# Substitutions in a nanobody against an Actinoallomurus STAS domain protein

The target was a STAS domain-containing protein from Actinoallomurus.

Target sequence: MEELTLTHRRLPGTTVVAVGGELDAATARGLEAFLSEVLHEGDDLVFDLTALTFMDTSGLGVILAAGERTRRLGGRPCLAGLRGGPARVVALTGIASAVPVYDTVDDALVTATGAAAGAMAY

Starting nanobody, numbered sequentially along the chain: QVQLQESGGGLVQAGGSLRLSCAASGSSIRNYVLGWYRQAPGKQRELVAVILDKYTIYADSVKGRFTISRDNAKNTVYLQMDSLRPEDTAVYYCNALDLSGDIEEYWGQGTQVTVSS

Predicted complex (target, then binder):
């Protein structure tokens, strides 16, 4: 059984959710439950996937559902820091056309949020 | 291991409709990410639509006009193409991705869609 590590931090108008380890059928419900606890209506959502090592269709489903919910509630979802197998999954499935993808969390924060320039002044 | 066979292509006038089918054999499509891609002469193959569980993704150029769907009982994926334009002319390919371990891609041989003005 592969572990999933989940953390978050909230910035003005944005929640960053870090997902590490393996995101699959065994772990996807854990992510879903975590998201329901930490997401705020109207916030943008940045998935920090820097530490993600594996992702299958179950994991993709939770990410897409979170993105859909974020948009419905007035925010913008995005993915950041993909590498290895998960990066290839995103490339092959065309998800970038539905959910913006950035090389790094910093890039996502600068580009994706309306407050990104102000945040970088810190 | 899955084999994919497209059908339903043909010649259609602009504004018309076609429905493409992709019949799978050898394995159930239930656990695959399924998609349609197209390649016009002299161009690179491009994504048209992907279906993953209940979620669908479309290229901007076809959004609102094309609909991907699947029927797990018939082991078949479909592309409903409405409001066709001459620029939709291409060979359309069915694709299946197995993501449960190492990534495995499966492709059909393609079906020609020609849209006349």
């Amino acid at each position: 059984m592969e572990e999933l590590t989940l953390t978050h931090r909230r910035l003005p108008g944005t929640t960053v959710v870090a997902v590490g380890g393996e995101l699959d059928a065994a772990t996807a419900r854990g992510l879903e439950a975590f998201l329901s606890e930490v997401l705020h209506e109207g916030d943008d959502l940045v998935f920090d996937l820097t530490a993600l090592t594996f992702m299958d269709t179950s994991g993709l489903g939770v990410i897409l559902a979170a993105g859909e919910r974020t948009r419905r509630l007035g925010g913008r979802p995005c993915l950041a820091g993909l590498r290895g197998g998960p990066a290839r999954v995103v490339a092959l499935t065309g998800i970038a056309s539905a959910v913006p993808v950035y090389d790094t969390v910093d890039d996502a924060l600068v580009t994706a949020t309306g407050a990104a320039a102000g945040a970088m002044a810190y | 291991q899955v084999q994919l066979q497209e059908s339903g292509g043909g010649l259609v006038q602009a504004g018309g409709s076609l429905r493409l089918s992709c019949a799978a054999s050898g394995s159930s499509i239930r656990n695959y990410v399924l998609g349609w891609y197209r390649q016009a002469p002299g161009k690179q193959r491009e994504l048209v639509a992907v279906i993953l569980d209940k979620y669908t993704i479309y290229a901007d150029s076809v959004k609102g006009r094309f609909t991907i769907s699947r029927d797990n009982a018939k082991n078949t994926v479909y592309l409903q193409m409405d409001s066709l334009r001459p620029e939709d002319t291409a060979v359309y390919y069915c694709n299946a991705l197995d993501l449960s371990g190492d990534i495995e891609e499966y492709w059909g041989q393609g079906t020609q869609v020609t849209v006349s003005s």

All structures and binding effects described here were computed, and none came from measurement.

## L97F

As a result of L97F, in the binder's CDR3, predicted affinity toward the target was lost. The leucine had rested against the target's L92, and phenylalanine met that same residue without finding another partner. The ring may have suited the space less well, although the contacts alone did not explain the loss. L97 was retained.

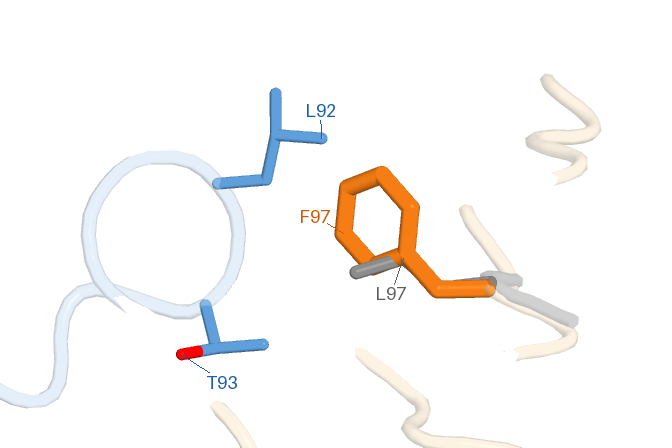
The binder's L97F near target L92 and T93, with the old side chain in gray, the new one in orange and target residues in blue. Only one of the repeated predictions is pictured each time, with dashes for its possible hydrogen bonds; a bond that most other predictions lack is treated as absent in the text.

## Y55F

Set against the starting design, the CDR2 mutant Y55F was predicted to bind more strongly. The binder's tyrosine had lain against L64 and A65 on a target helix. Phenylalanine kept both contacts and also reached the target's G61 and E68. Removing the hydroxyl probably let the ring settle more comfortably on this largely nonpolar stretch. This mutant became the best design so far.

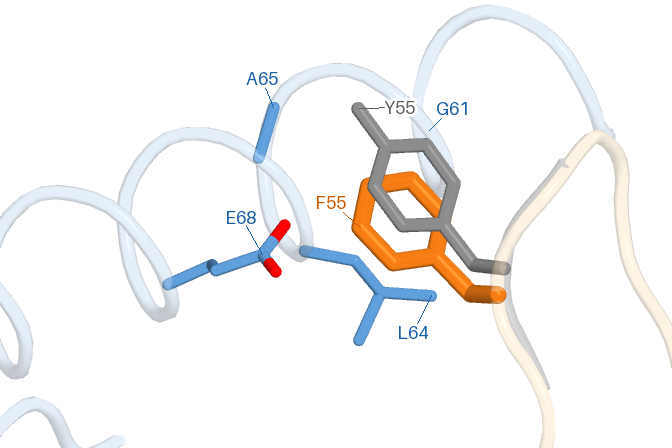
Y55F beside target residues G61, L64, A65 and E68.

## L97R

When L97R was applied, modelled binding to the target weakened. Arginine preserved the leucine's contact with target L92 and added a hydrogen bond to its backbone. However, the binder's E105 lost both its salt bridge to target R88 and its own contact with L92. Together with L97F, this suggested that a compact aliphatic side chain suited the position better than a larger one, whether aromatic or charged. Leucine stayed.

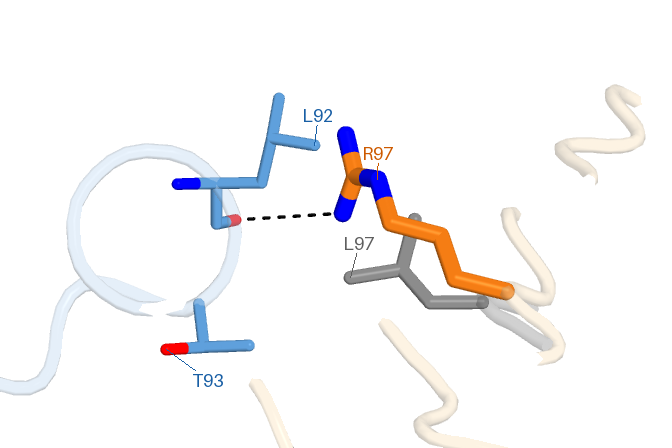
L97R with target residues L92 and T93.

## I103Y

Applied to the binder's CDR3, I103Y was predicted to be highly detrimental to binding. In the best design so far, the isoleucine touched target R88, V89 and L92. Tyrosine kept the first two but exchanged L92 for G85. The binder's E105 also parted from R88 and L92, and its I57 from target G94. The long ring seemed a poor replacement for a branched side chain next to L92, and it was discarded.

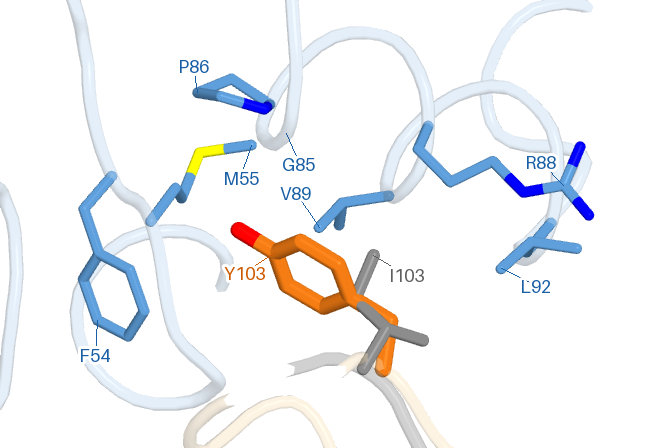
I103Y among target residues including G85, R88, V89 and L92.

## I57Y

Next to the best design so far, the CDR2 mutant I57Y bound about equally well in the predictions. Tyrosine retained the isoleucine's contacts with target G94 and I95, reached A98 and formed a hydrogen bond to the backbone of T93. Elsewhere, the binder's N31, L52 and L97 gained contacts with target T57, L64 and T93, respectively, while its E105 lost R88 and L92. These gains and losses may have cancelled out. I57 was kept.

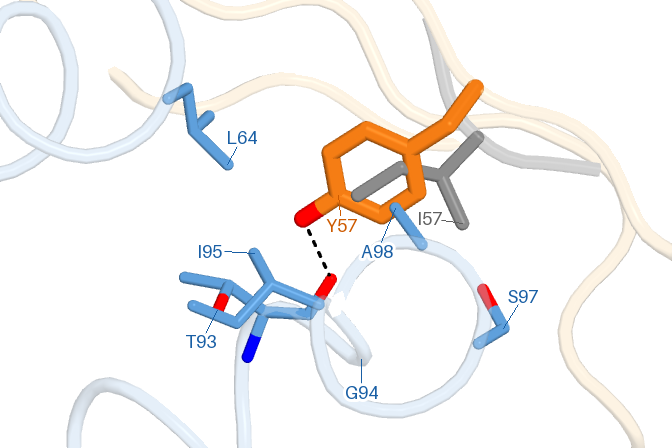
I57Y near target residues T93, G94, I95 and A98.

## L52I

With L52I in CDR2, the binder gained predicted affinity. Leucine had touched target T57 and L60, whereas isoleucine met L60, L64 and T93. The binder's N31 also gained a backbone hydrogen bond to target T57. The two side chains are isomers, so the benefit probably came from shape: branching closer to the backbone appeared to fit the surface around the target's two leucines. L52I joined Y55F in the best design so far.

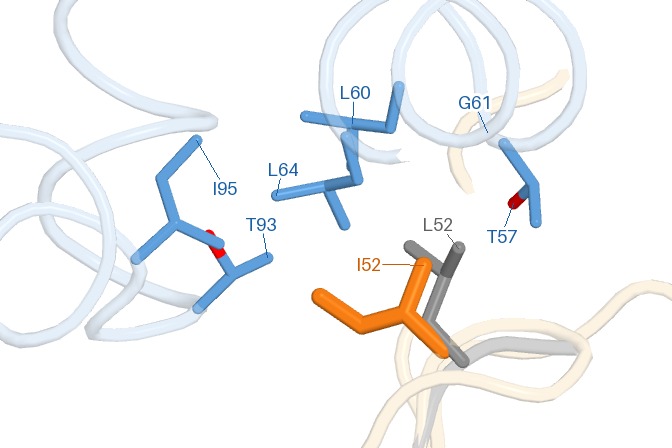
L52I among target residues including T57, L60, L64 and T93.

## D53L and K54R

Compared with the best design so far, the CDR2 double mutant carrying D53L and K54R was predicted to bind more strongly. Neither original residue had made a lasting contact with the target. Now L53 leaned against target T57, and R54 formed a salt bridge with target E68.

Both pairings made chemical sense, since leucine can cover threonine's methyl group and arginine can offer a carboxylate several hydrogen bonds. Because the substitutions arrived together, neither could be credited alone. Both were carried forward.

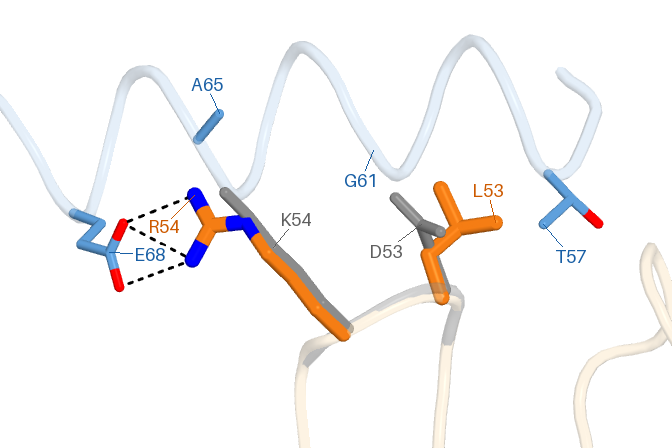
D53L and K54R with target residues T57, G61, A65 and E68.

## L99W

When L99W was introduced into CDR3, predicted binding weakened sharply. The binder's leucine had sat against target D56 and V89. Tryptophan touched these as well as T57, L60 and T93, and the binder's I52 picked up target I95. Yet the binder's N31 and L53 both lost their hold on T57. The bulky indole may have displaced its neighbours, so that a wider reach came with a poorer overall fit. L99 remained.

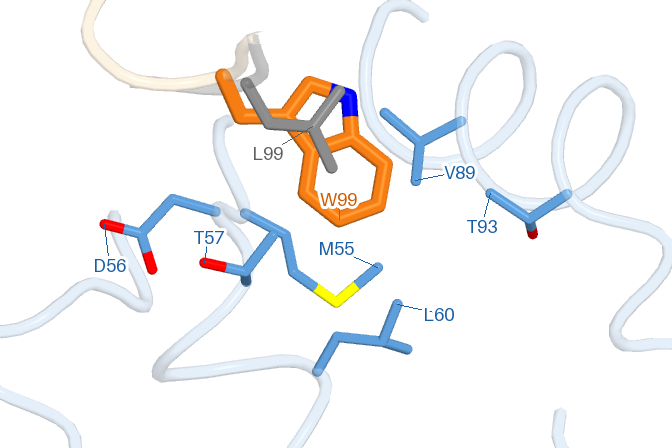
L99W among target residues including D56, T57, L60, V89 and T93.

## F55Q

In this binder, F55Q was predicted to be detrimental to binding. Glutamine touched target L64 and A65, just as phenylalanine did in the best design so far. Around it, however, the binder's I52 lost target T93, R54 lost its salt bridge to E68, and I57 traded G94 for A98. A flexible polar side chain probably covered the helix less well than a flat nonpolar ring and gave CDR2 less support. F55 was retained.

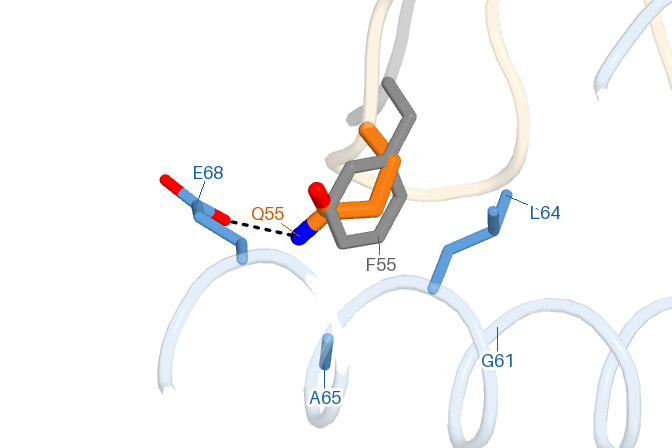
F55Q beside target residues G61, L64, A65 and E68.

## I103H

Next to the best design so far, the I103H mutant was predicted to bind worse. Histidine kept the isoleucine's contact with target V89 and gained G85, but gave up R88 and L92. The salt bridge from the binder's E105 to R88 disappeared as well. Histidine and tyrosine had thus both shifted contact from L92 toward G85, which suggested that this site preferred a branched aliphatic group to a polar ring. Isoleucine stayed.

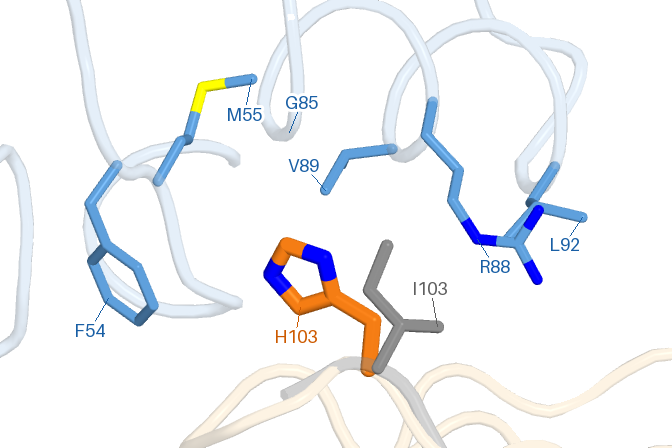
I103H near target residues including G85, R88, V89 and L92.

## I52Y

As a result of I52Y, a large amount of predicted affinity was lost. Tyrosine still met target L60 and L64 but touched T57 in place of T93, and the backbone hydrogen bond between the binder's N31 and T57 was gone. The original leucine had likewise touched T57 while lacking both T93 and that bond. The site appeared to reward isoleucine's compact shape, with the much larger ring fitting least well. I52 was kept.

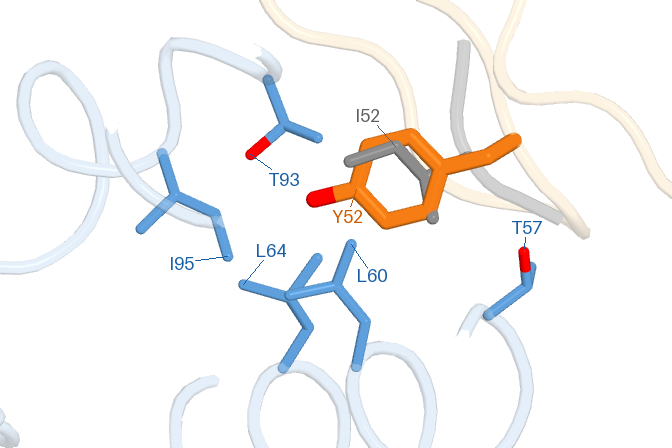
I52Y with target residues T57, L60, L64, T93 and I95.

## F55M and I57M

Against the best design so far, the mutant combining F55M and I57M showed weaker predicted binding. M55 held on to target L64 and A65 and added E68, while M57 kept I95 and exchanged G94 for A98. The binder's I52 lost target T93, and both salt bridges, R54 to target E68 and E105 to target R88, were absent. Flexible methionines may have positioned the binder less firmly, but the cost could not be assigned to either one. Neither was adopted.

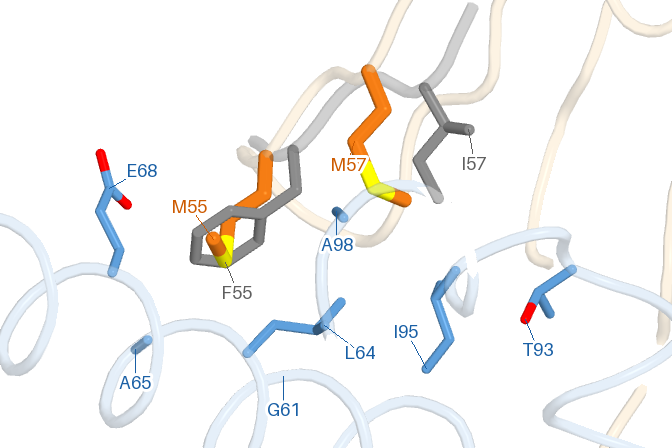
F55M and I57M near target residues including L64, A65, E68, I95 and A98.

## L99E

When L99E was applied, modelled binding became far weaker. Glutamate kept the leucine's contacts with target D56 and V89 and added hydrogen bonds to T57, including its backbone. The binder's I52 gained target I95, while its I103 moved from L92 to G85. The new bonds probably could not repay the cost of placing a negative charge beside acidic D56 and nonpolar V89. Taken with L99W, this suggested that both size and polarity mattered here. The substitution was dropped.

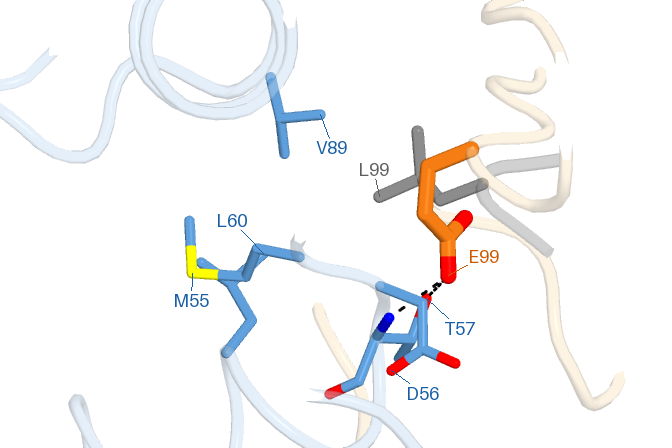
L99E beside target residues including D56, T57 and V89.

## L53A and L99F

Applied together, L53A and L99F were predicted to be very detrimental to binding. Alanine at binder position 53 no longer reached target T57. Phenylalanine at 99 kept D56 and V89 and added T93, while the binder's I57 lost target G94 and its I103 lost L92. Crowding at 99 would have been consistent with the tryptophan result, but the shortened side chain at 53 could also have contributed. Both leucines were retained.

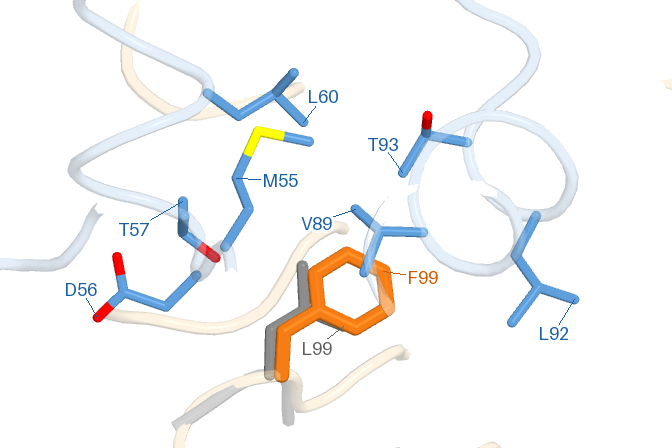
L99F among target residues including D56, V89, L92 and T93.

## F55P

Next to the best design so far, the F55P mutant bound far worse in the predictions. Proline touched target L64 but not A65. The binder's I52 lost target T93, R54 lost E68 and I57 lost G94, although its V33 gained T57. Proline offers little surface and restricts the backbone, so it may have both uncovered the helix and distorted CDR2. Phenylalanine stayed.

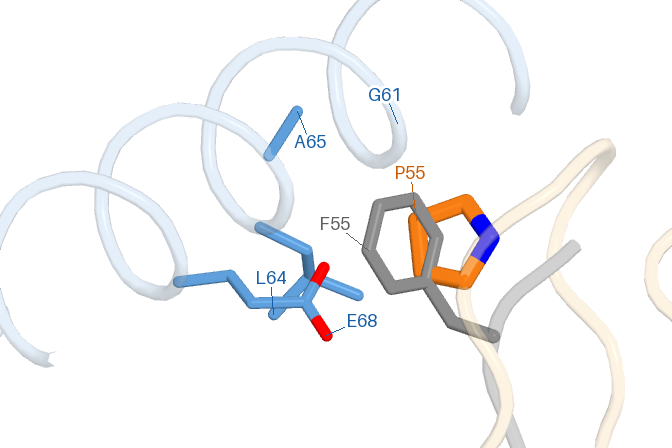
F55P beside target residues G61, L64, A65 and E68.

## N31L

As a result of N31L, in CDR1, predicted affinity was neither appreciably gained nor lost. Asparagine and leucine both made a backbone hydrogen bond to target T57. Since that bond used the binder's main chain, the side chain probably mattered little. N31 was kept.

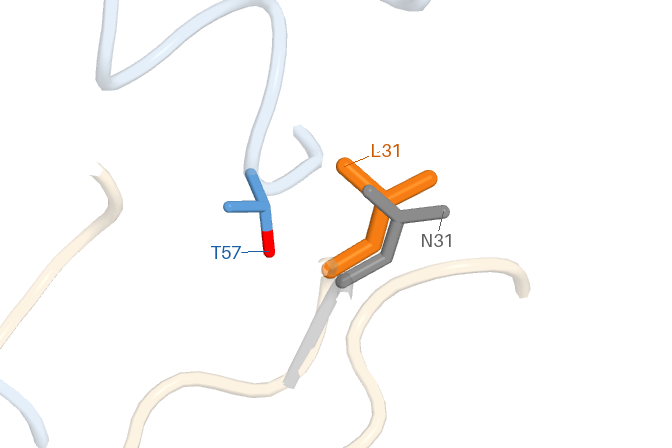
N31L near target residue T57.

## The final design

The best design overall carried L52I, D53L, K54R and Y55F, all in CDR2. It was predicted to bind far better than the starting nanobody, and its interface was modelled with confidence.

Final sequence: QVQLQESGGGLVQAGGSLRLSCAASGSSIRNYVLGWYRQAPGKQRELVAVIILRFTIYADSVKGRFTISRDNAKNTVYLQMDSLRPEDTAVYYCNALDLSGDIEEYWGQGTQVTVSS

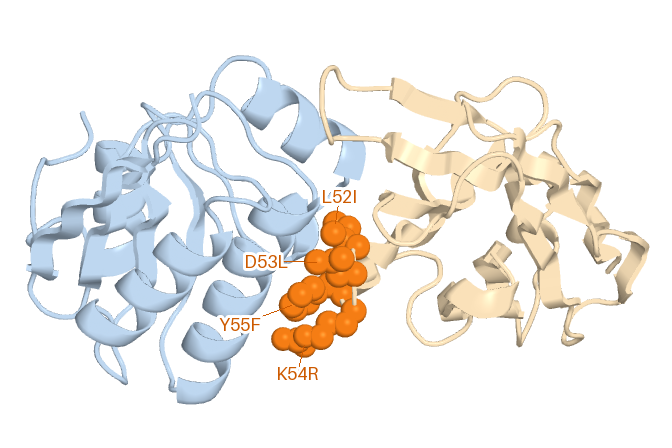
The whole final complex, with the target in pale blue, the binder in pale orange and the side chains that differ from the start as orange spheres.

## What the predictions favored against this target

The predictions favored closely fitted nonpolar side chains on the target's helices. In the binder's CDR2, this meant isoleucine at 52 against target L60, L64 and T93, and phenylalanine at 55 over L64 and A65. As a pair, leucine at 53 and arginine at 54 were favored, meeting target T57 and E68. Position 57, beside target G94 and I95, accepted isoleucine or tyrosine.

In CDR3, they favored keeping the aliphatic residues: L97 against target L92, L99 against D56 and V89, and I103 against R88, V89 and L92. The salt bridge from the binder's E105 to target R88 was missing in several mutants predicted to be weaker, but also in the neutral I57Y, so its importance remained uncertain. The binder's V33 touched target T93, and its framework Y37 formed a hydrogen bond to the backbone of L92, though neither was varied. Position 31 bonded to target T57 through its backbone and tolerated asparagine or leucine.

The predictions argued against rings at binder positions 52, 97, 99 and 103, against arginine at 97 or glutamate at 99, and against glutamine or proline at 55. Added contacts and hydrogen bonds were not enough by themselves, and the favored side chains were those that fitted their own site while leaving neighbouring interactions largely in place.